Substitutions in a minibinder against bacterial uronate isomerase

The target is a bacterial uronate isomerase, or possibly one domain of it: MMVIFAEMDWEKGWTQQFHYGAIRNNNTRLFNQLGPDTGFDSIGTFSTAKAMSKFLNRLDTNNKLTKTIIYNLNPTDNEMIATMIGNFQDGTIAGKIQFGSGWWFLDQKDGMEKQMNSLSVLGLLSRFVGMLTDSRSFLSYPRHEYFRRTLCNLIGNDVENGLLPSSELDFIGKMVSGISYHNAKSFFRF

The starting binder has the sequence: SRLSMYEALMRLRDERYRILEERGLDPSDWNADWIIEQDLDGNTYYDLTVYKDPDNSIYLELVQRN

Computed backbone of the complex, before any changes:
């Protein structure tokens, strides 16, 4: 069924985004008292690699794969997503298939750093669109500022520890600016 | 329940363009943001938000799958 929606997105030039991996309503007693959506949700463990590959491949094979962003909740999927998206970069749009920033339980320093490190090692961090505005929250500015501080600290520590060459600071600065703003602007054309 | 899920998904397909047309909005270059979750009984929850920027967000109904 999701293939139908993805083909519709392709027809209109829409970007499709998928947030997945939560397991909900884990306390039956409190669910019976308070109802759904009352704070008893968790990171789930789901086997997603095969289904994700089949979905993306089906669309790519038919030339109907639009810009796509995938957000996991379980960080054990980080490396799988970082490597999976590389299979479907087709050179039409820079970073056409994206691994989205940490969300929900991962929307904190450790989750952000692990996700960005997986892109640095296994993907293409320089094309990362960074943290995107949540359409449901106009209070997203403090989250973006926190993300930018986390990114800058991560990259700055890598330079300080010799994991990135200090002689490339101009390039590194352009990459940080891209991840913080310009990559998303180019990707969504706003 | 499978038929009900199919009908709900077909309604979501039809609703996303209808809402844009009713508001006189260009249907090109929007975002479809899905939140996909599961519960202990194996139900899958779908939450679709359609947006271009914060002022043009559309929130569509959750579809439960059994």
């Amino acid at each position: 069924m999701m293939v139908i929606f993805a083909e519709m997105d392709w027809e209109k030039g829409w970007t499709q985004q998928f947030h997945y991996g939560a397991i909900r309503n884990n306390n039956t007693r409190l669910f019976n008292q308070l109802g759904p959506d009352t704070g008893f949700d968790s990171i789930g463990t789901f086997s997603t690699a095969k289904a994700m590959s089949k979905f993306l491949n089906r669309l790519d094979t038919n030339n109907k794969l639009t810009k796509t962003i995938i957000y996991n909740l379980n960080p054990t999927d980080n490396e799988m997503i970082a490597t999976m998206i590389g299979n479907f970069q087709d050179g039409t749009i820079a970073g056409k298939i994206q691994f989205g920033s940490g969300w929900w339980f991962l929307d904190q320093k450790d989750g952000m750093e692990k996700q960005m490190n997986s892109l640095s090692v296994l993907g293409l961090l320089s094309r990362f669109v960074g943290m995107l505005t949540d359409s449901r929250s106009f209070l997203s500015y403090p989250r973006h500022e926190y993300f930018r501080r986390t990114l800058c600290n991560l990259i700055g520590n890598d330079v300080e520890n010799g994991l990135l060459p200090s002689s490339e600071l101009d390039f590194i600065g352009k990459m940080v600016s891209g991840i913080s703003y310009h990559n998303a602007k180019s990707f969504f054309r706003f | 329940s499978r038929l009900s899920m199919y009908e709900a998904l077909m309604r979501l397909r039809d609703e996303r363009y209808r809402i844009l047309e009713e508001r006189g909005l260009d249907p090109s270059d929007w975002n479809a943001d899905w939140i996909i979750e599961q519960d202990l009984d194996g139900n899958t929850y779908y939450d679709l938000t359609v947006y271009k920027d914060p002022d043009n967000s559309i929130y569509l109904e959750l579809v439960q799958r059994n």

None of these binders has been made or tested, and all structures and binding effects are predictions.

The first mutant carries W34Y, in the binder's first strand, where tryptophan lies against target M2, F5 and F18 and forms backbone hydrogen bonds with target Q17 and H19. The substitution is expected to enhance affinity, and the mutant becomes the parent. Tyrosine keeps the backbone bonds and the F18 contact, but the binder shifts. Its first helix gives up contacts with target M1 and F5, while binder M5 reaches target T48 and A51, and binder Y6 reaches target K54. The smaller ring probably allows this new seating.

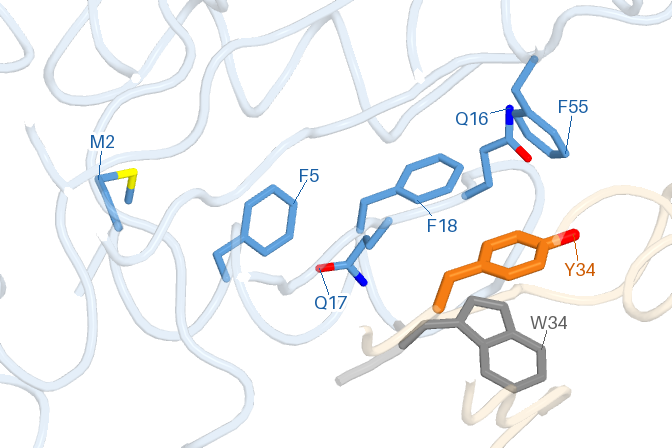
W34Y near target Q17, F18 and F55, with the old side chain gray, the new one orange and target residues blue. These views use one predicted model apiece and draw its polar contacts as dashes; the discussion ignores those that don't recur across predictions.

R13Y+W30Y replaces a helix arginine that now rests on target F55 and L59, and a loop tryptophan that grazes target W14. Computed binding goes up, and both substitutions are carried forward into the new parent. Each tyrosine keeps its predecessor's partners, and binder P27 and S28 gain contact with W14. An aromatic ring plausibly suits the nonpolar F55 and L59 better than a charged group, though this mutant cannot separate the two substitutions.

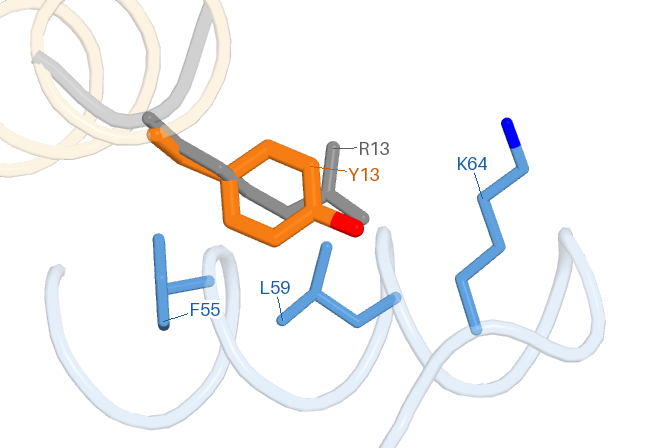
R13Y with target F55, L59 and K64.

M5N alters a helix methionine that contacts target F46, T48 and A51. This is predicted to impair binding severely, and the parent is retained. No reliable bound arrangement emerges, perhaps because a short, polar amide cannot cover this largely nonpolar patch.

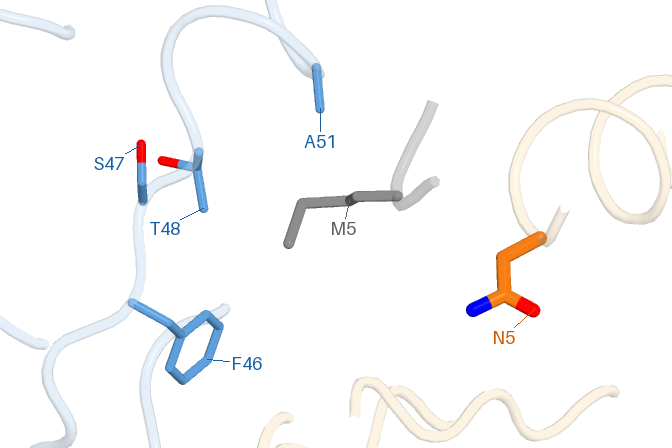
M5N overlaid on the parent's pose, beside target F46, T48 and A51.

In I35T, the residue replaced is a strand isoleucine with only marginal contact to target H19. The mutant is expected to be a much weaker binder. Threonine sits against H19 and hydrogen-bonds to target R136, but the binder moves, and its M5 loses target F46, T48 and A51. The new polar bond apparently does not make up for the displaced helix.

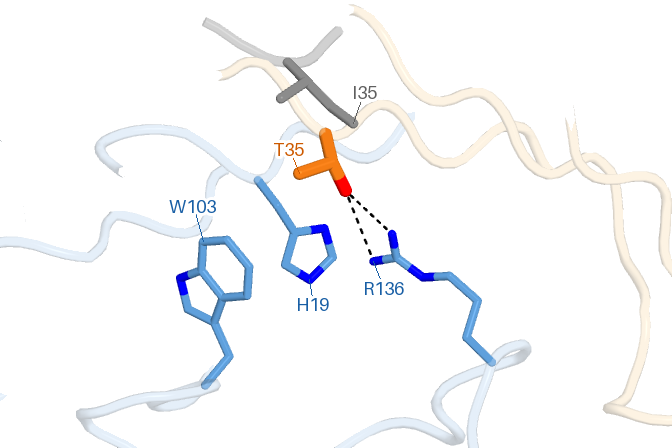
I35T among target H19, W103 and R136.

L9I changes the helix leucine lying against target F18 and F55. Computed binding is essentially unchanged, and the parent keeps leucine. Isoleucine reaches both rings, although binder P27 loses contact with target W14. The site seems to accept either branching pattern in a hydrophobic side chain of this size.

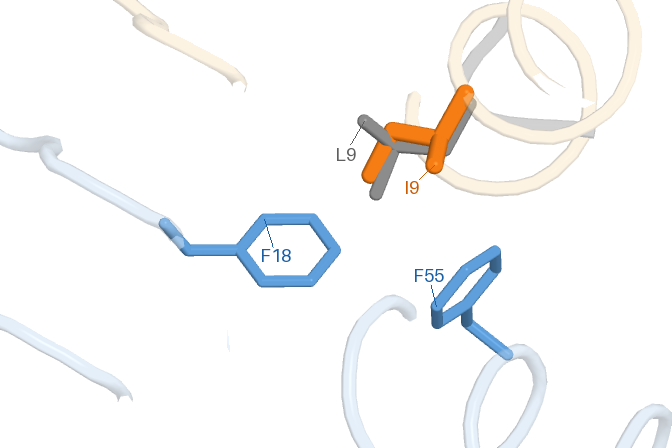
L9I with target F18 and F55.

I36R acts on a strand position whose backbone bonds to target H19 and G21 and whose side chain meets target Y20 and F46. The mutant is less likely to bind, by the model. Of these interactions, arginine keeps only the H19 bond, and new contacts from binder M10 to target L59 and binder D33 to target Q17 do not compensate. A long, charged side chain is probably a poor fit for this aromatic surface.

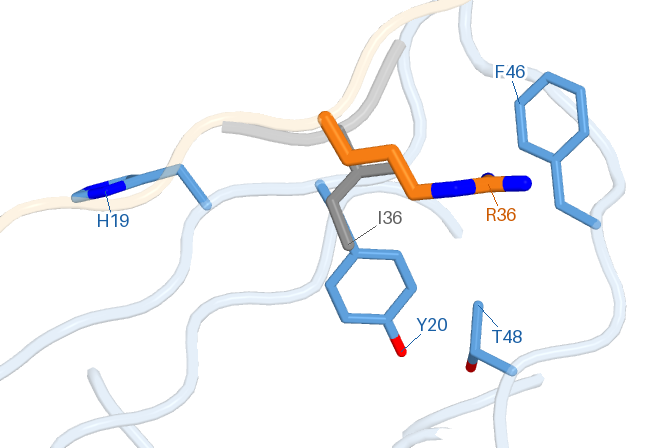
I36R near target H19, Y20 and F46.

D33A+Y34H changes neighboring strand residues: the aspartate that hydrogen-bonds to target H19, and the tyrosine that pairs with target Q17 and H19 and touches F18. Together they are expected to reduce affinity sharply. The model cannot place the binder with confidence. Histidine may be too small and polar to replace tyrosine against F18, but the loss of aspartate could also contribute.

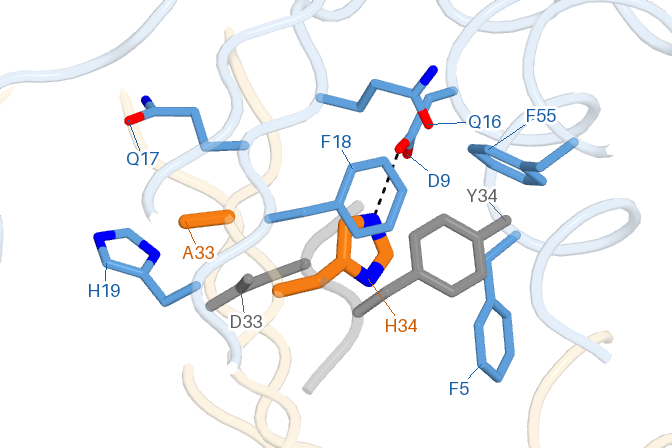
Y34H and D33A, with target Q17, F18 and H19.

S28L+Q38M replaces a loop serine touching target W14 and a strand glutamine that rests on target F46 while its backbone bonds to target A22 and R24. Computed binding goes down steeply, and no dependable complex is obtained. Both new side chains are more hydrophobic, but the contacts do not reveal which is responsible.

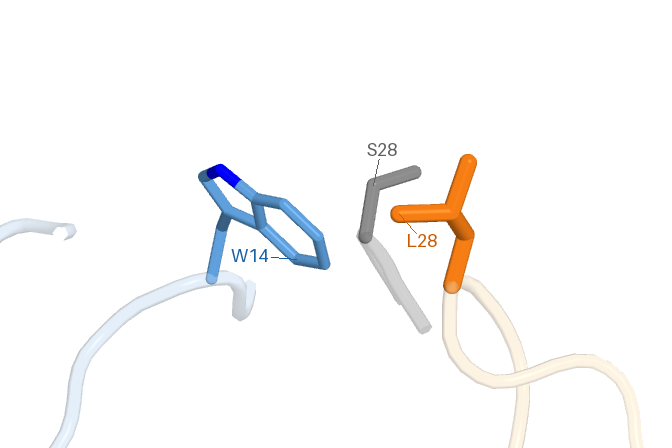
S28L superimposed on the parent's pose, next to target W14.

D33V+Q38E revisits the aspartate bonded to target H19 and the glutamine adjoining target A22, R24 and F46. The mutant is about as likely to bind as the parent, by the model, and is not adopted. Glutamate preserves the glutamine's contacts, while valine trades the H19 bond for contact with target Q17. Binder N31 gains a hydrogen bond to target T15, and binder Y51 loses one to Q17. The aspartate's bond thus looks dispensable, which points tentatively to Y34H as the problem in D33A+Y34H.

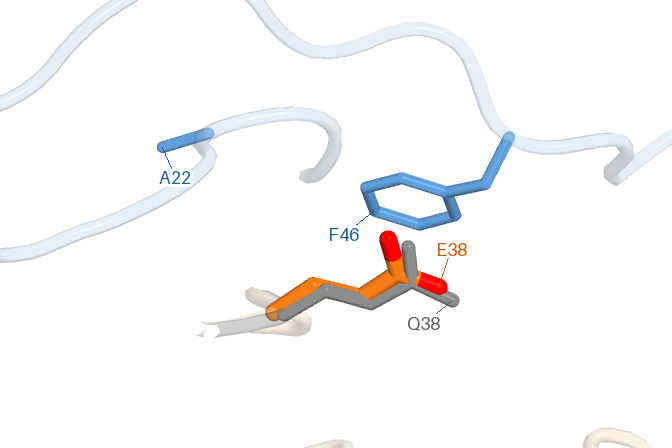
Q38E with target A22 and F46.

P27F exchanges the loop proline that leans on target W14. The result is expected to be a far weaker binder. Phenylalanine makes a backbone hydrogen bond to W14 in place of the proline's packing, and binder M5 loses target F46. These modest changes hardly explain so large an effect, although proline's rigid ring may help to shape the loop.

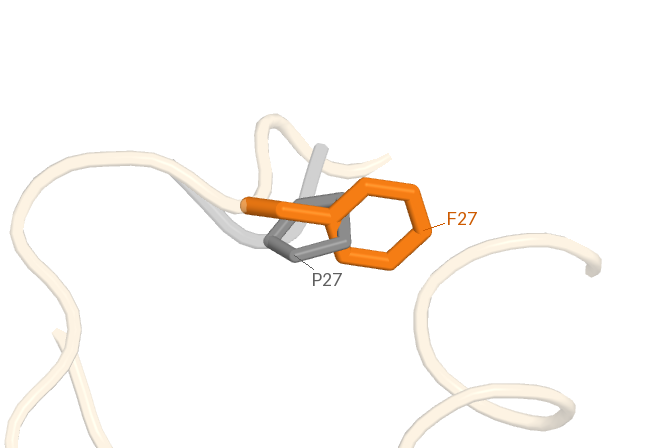
P27F, with the earlier binder overlaid on the new pose and no target residue near enough to be drawn.

Y30W+Q38P restores tryptophan at the loop position that skims target W14, and replaces the glutamine whose backbone pairs with target A22 and R24. The combination is predicted to impair binding greatly. Tryptophan still only brushes W14, and proline keeps the F46 contact but makes neither backbone bond. The bond from binder I36 to target G21 also disappears, as do the contacts of binder M5 with F46 and binder S28 with W14, although binder Y13 gains a bond to the backbone of target K64. Proline lacks an amide hydrogen and disrupts strand pairing, making it the likelier cause, though it is not tested alone.

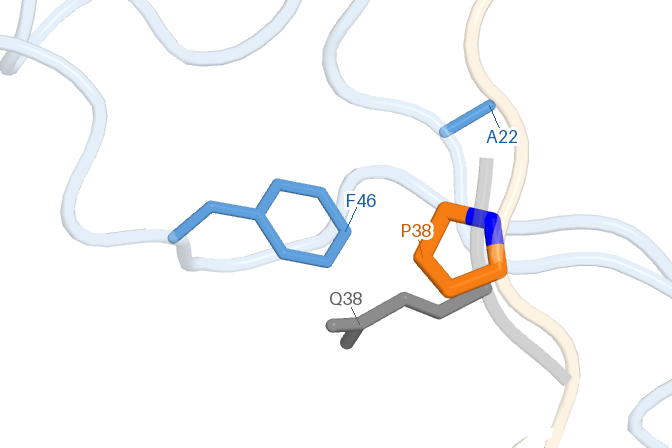
Q38P beside target A22 and F46.

R16Y+Y34R combines a change to a helix arginine, scarcely in contact with target Q16, and a change to the strand tyrosine on target F18. By the model, this mutant is much less likely to bind. It has no trustworthy pose from which to read contacts or assign the loss to either substitution.

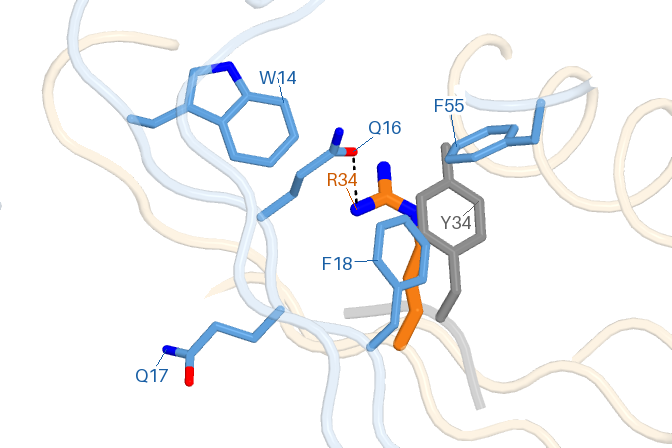
Y34R in the double mutant, near target W14, Q16, Q17 and F18.

Y34R alone replaces the same tyrosine, with its F18 contact and backbone bonds to target Q17 and H19. Computed binding goes down drastically, again without a well-defined complex. This substitution is enough to account for the preceding result, so the effect of R16Y remains unknown. A flexible, charged chain probably cannot stand in for a ring against F18.

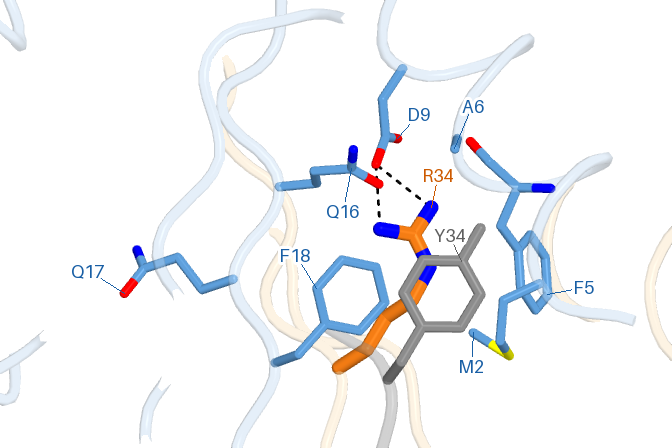
Y34R alone, with target F5, D9, Q17 and F18.

M10N changes the helix methionine that lies along target F55 and R58. It is expected to reduce affinity substantially, and the binder's placement becomes uncertain. As at position 5, asparagine presumably lacks the reach and nonpolar surface needed, here to cover a phenyl ring and the aliphatic part of an arginine.

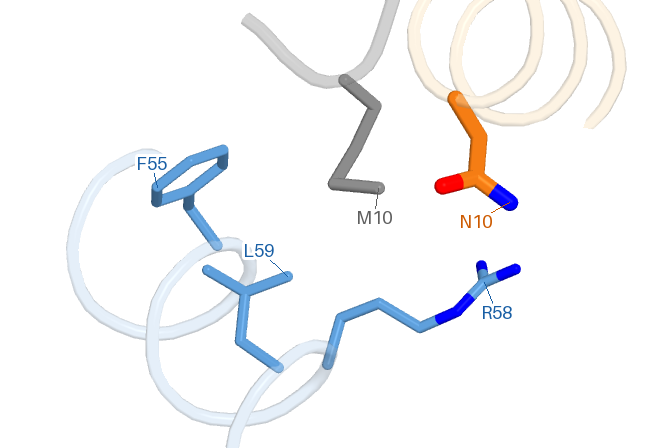
M10N laid over the parent's pose, with target F55, R58 and L59.

N31H+D39E alters both ends of the binder's first strand. The asparagine contacts target T15 and hydrogen-bonds to its backbone, whereas the aspartate only just reaches target I23 and R24. The mutant is expected to be a much weaker binder, and no convincing pose is found. Histidine may disturb the bond to T15, but an effect of the longer glutamate cannot be excluded.

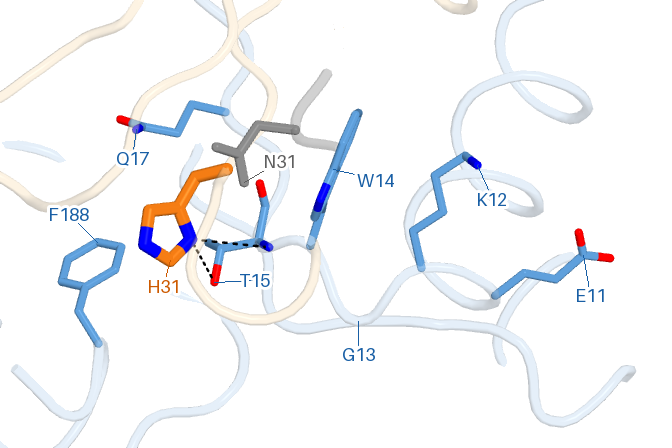
N31H near target W14, T15 and Q17.

Y13R+Y34W returns two tyrosines to their starting identities, one in the helix against target F55 and L59 and one in the strand against target F18. This is predicted to impair binding heavily. The model settles on no clear complex. Since the mutant differs from the starting binder only by W30Y, that substitution seems to offer little by itself.

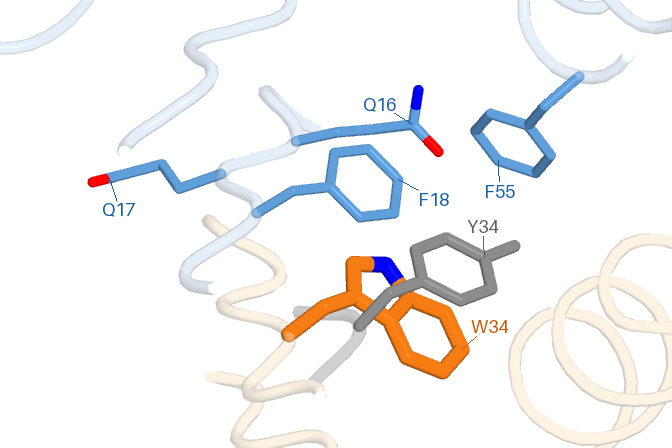
Y34W in the double mutant, with target Q16, Q17, F18 and F55.

M5L varies the methionine on target F46, T48 and A51. No appreciable change in affinity is expected, and the parent stays. Leucine holds T48 and A51 but misses F46, and binder P27 loses target W14. Set beside M5N, this suggests that hydrophobic character matters more here than reaching F46.

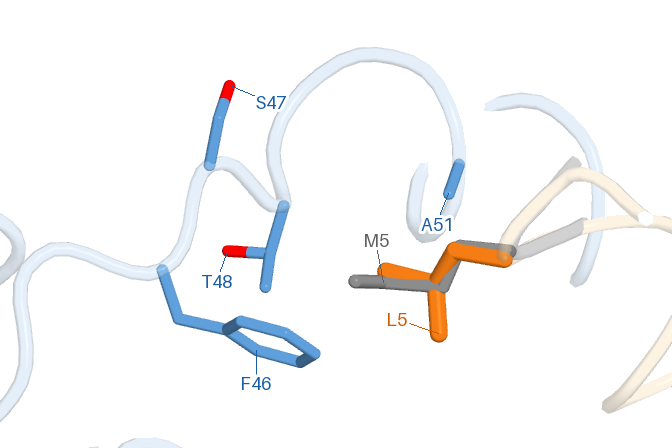
M5L with target F46, T48 and A51.

Y34W alone puts tryptophan back in place of the tyrosine that touches target F18 and pairs with target Q17 and H19. Computed binding goes down, though less than with Y13R+Y34W. Tryptophan keeps those interactions and adds a hydrogen bond to target Q16, but the binder shifts, separating its L9 from F18 and its P27 and S28 from target W14. The larger ring probably hinders close packing nearby. The milder loss also suggests that Y13 is preferable to arginine, at least alongside W34.

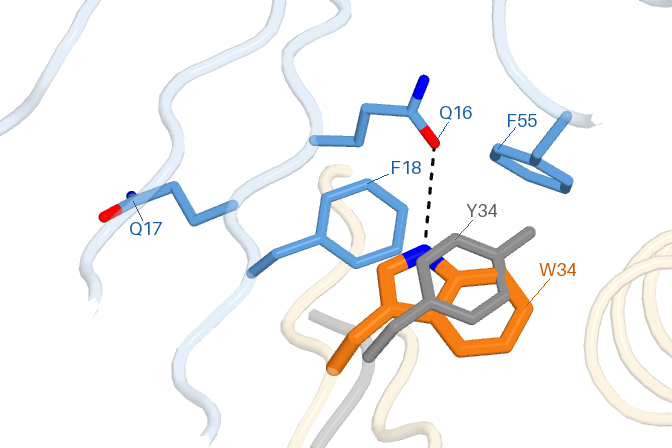
Y34W alone, near target Q16, Q17, F18 and F55.

The best design overall is R13Y+W30Y+W34Y, which has a confidently modelled interface and is expected to be a much stronger binder than the starting design: SRLSMYEALMRLYDERYRILEERGLDPSDYNADYIIEQDLDGNTYYDLTVYKDPDNSIYLELVQRN

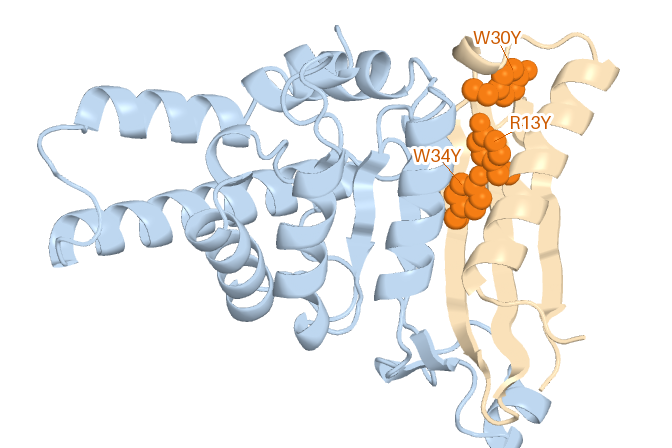
The final complex, with the target pale blue, the binder pale orange and the substituted side chains as orange spheres.

Against this target, the predictions favor a strand and a helix working together. Binder positions 32, 34, 36 and 38 form backbone hydrogen bonds along target T15 to R24, supported by an E37 salt bridge to R24. Position 34 does best with tyrosine against target F18, and position 36 prefers isoleucine to arginine against target Y20 and F46. The helix favors hydrophobic or aromatic side chains facing target F18 and the surface from F46 to L59: methionine or leucine at 5, leucine or isoleucine at 9, methionine at 10 and probably tyrosine at 13, with Y6 also bonding to target R58. Proline at 27, beside target W14, and isoleucine at 35 are worth keeping, while valine at 33 and glutamate at 38 are tolerated together. The predictions disfavor asparagine at 5 or 10, arginine at 34 or 36, tryptophan at 34 and probably proline within the paired strand, and they show that an extra hydrogen bond need not help when packing is lost elsewhere.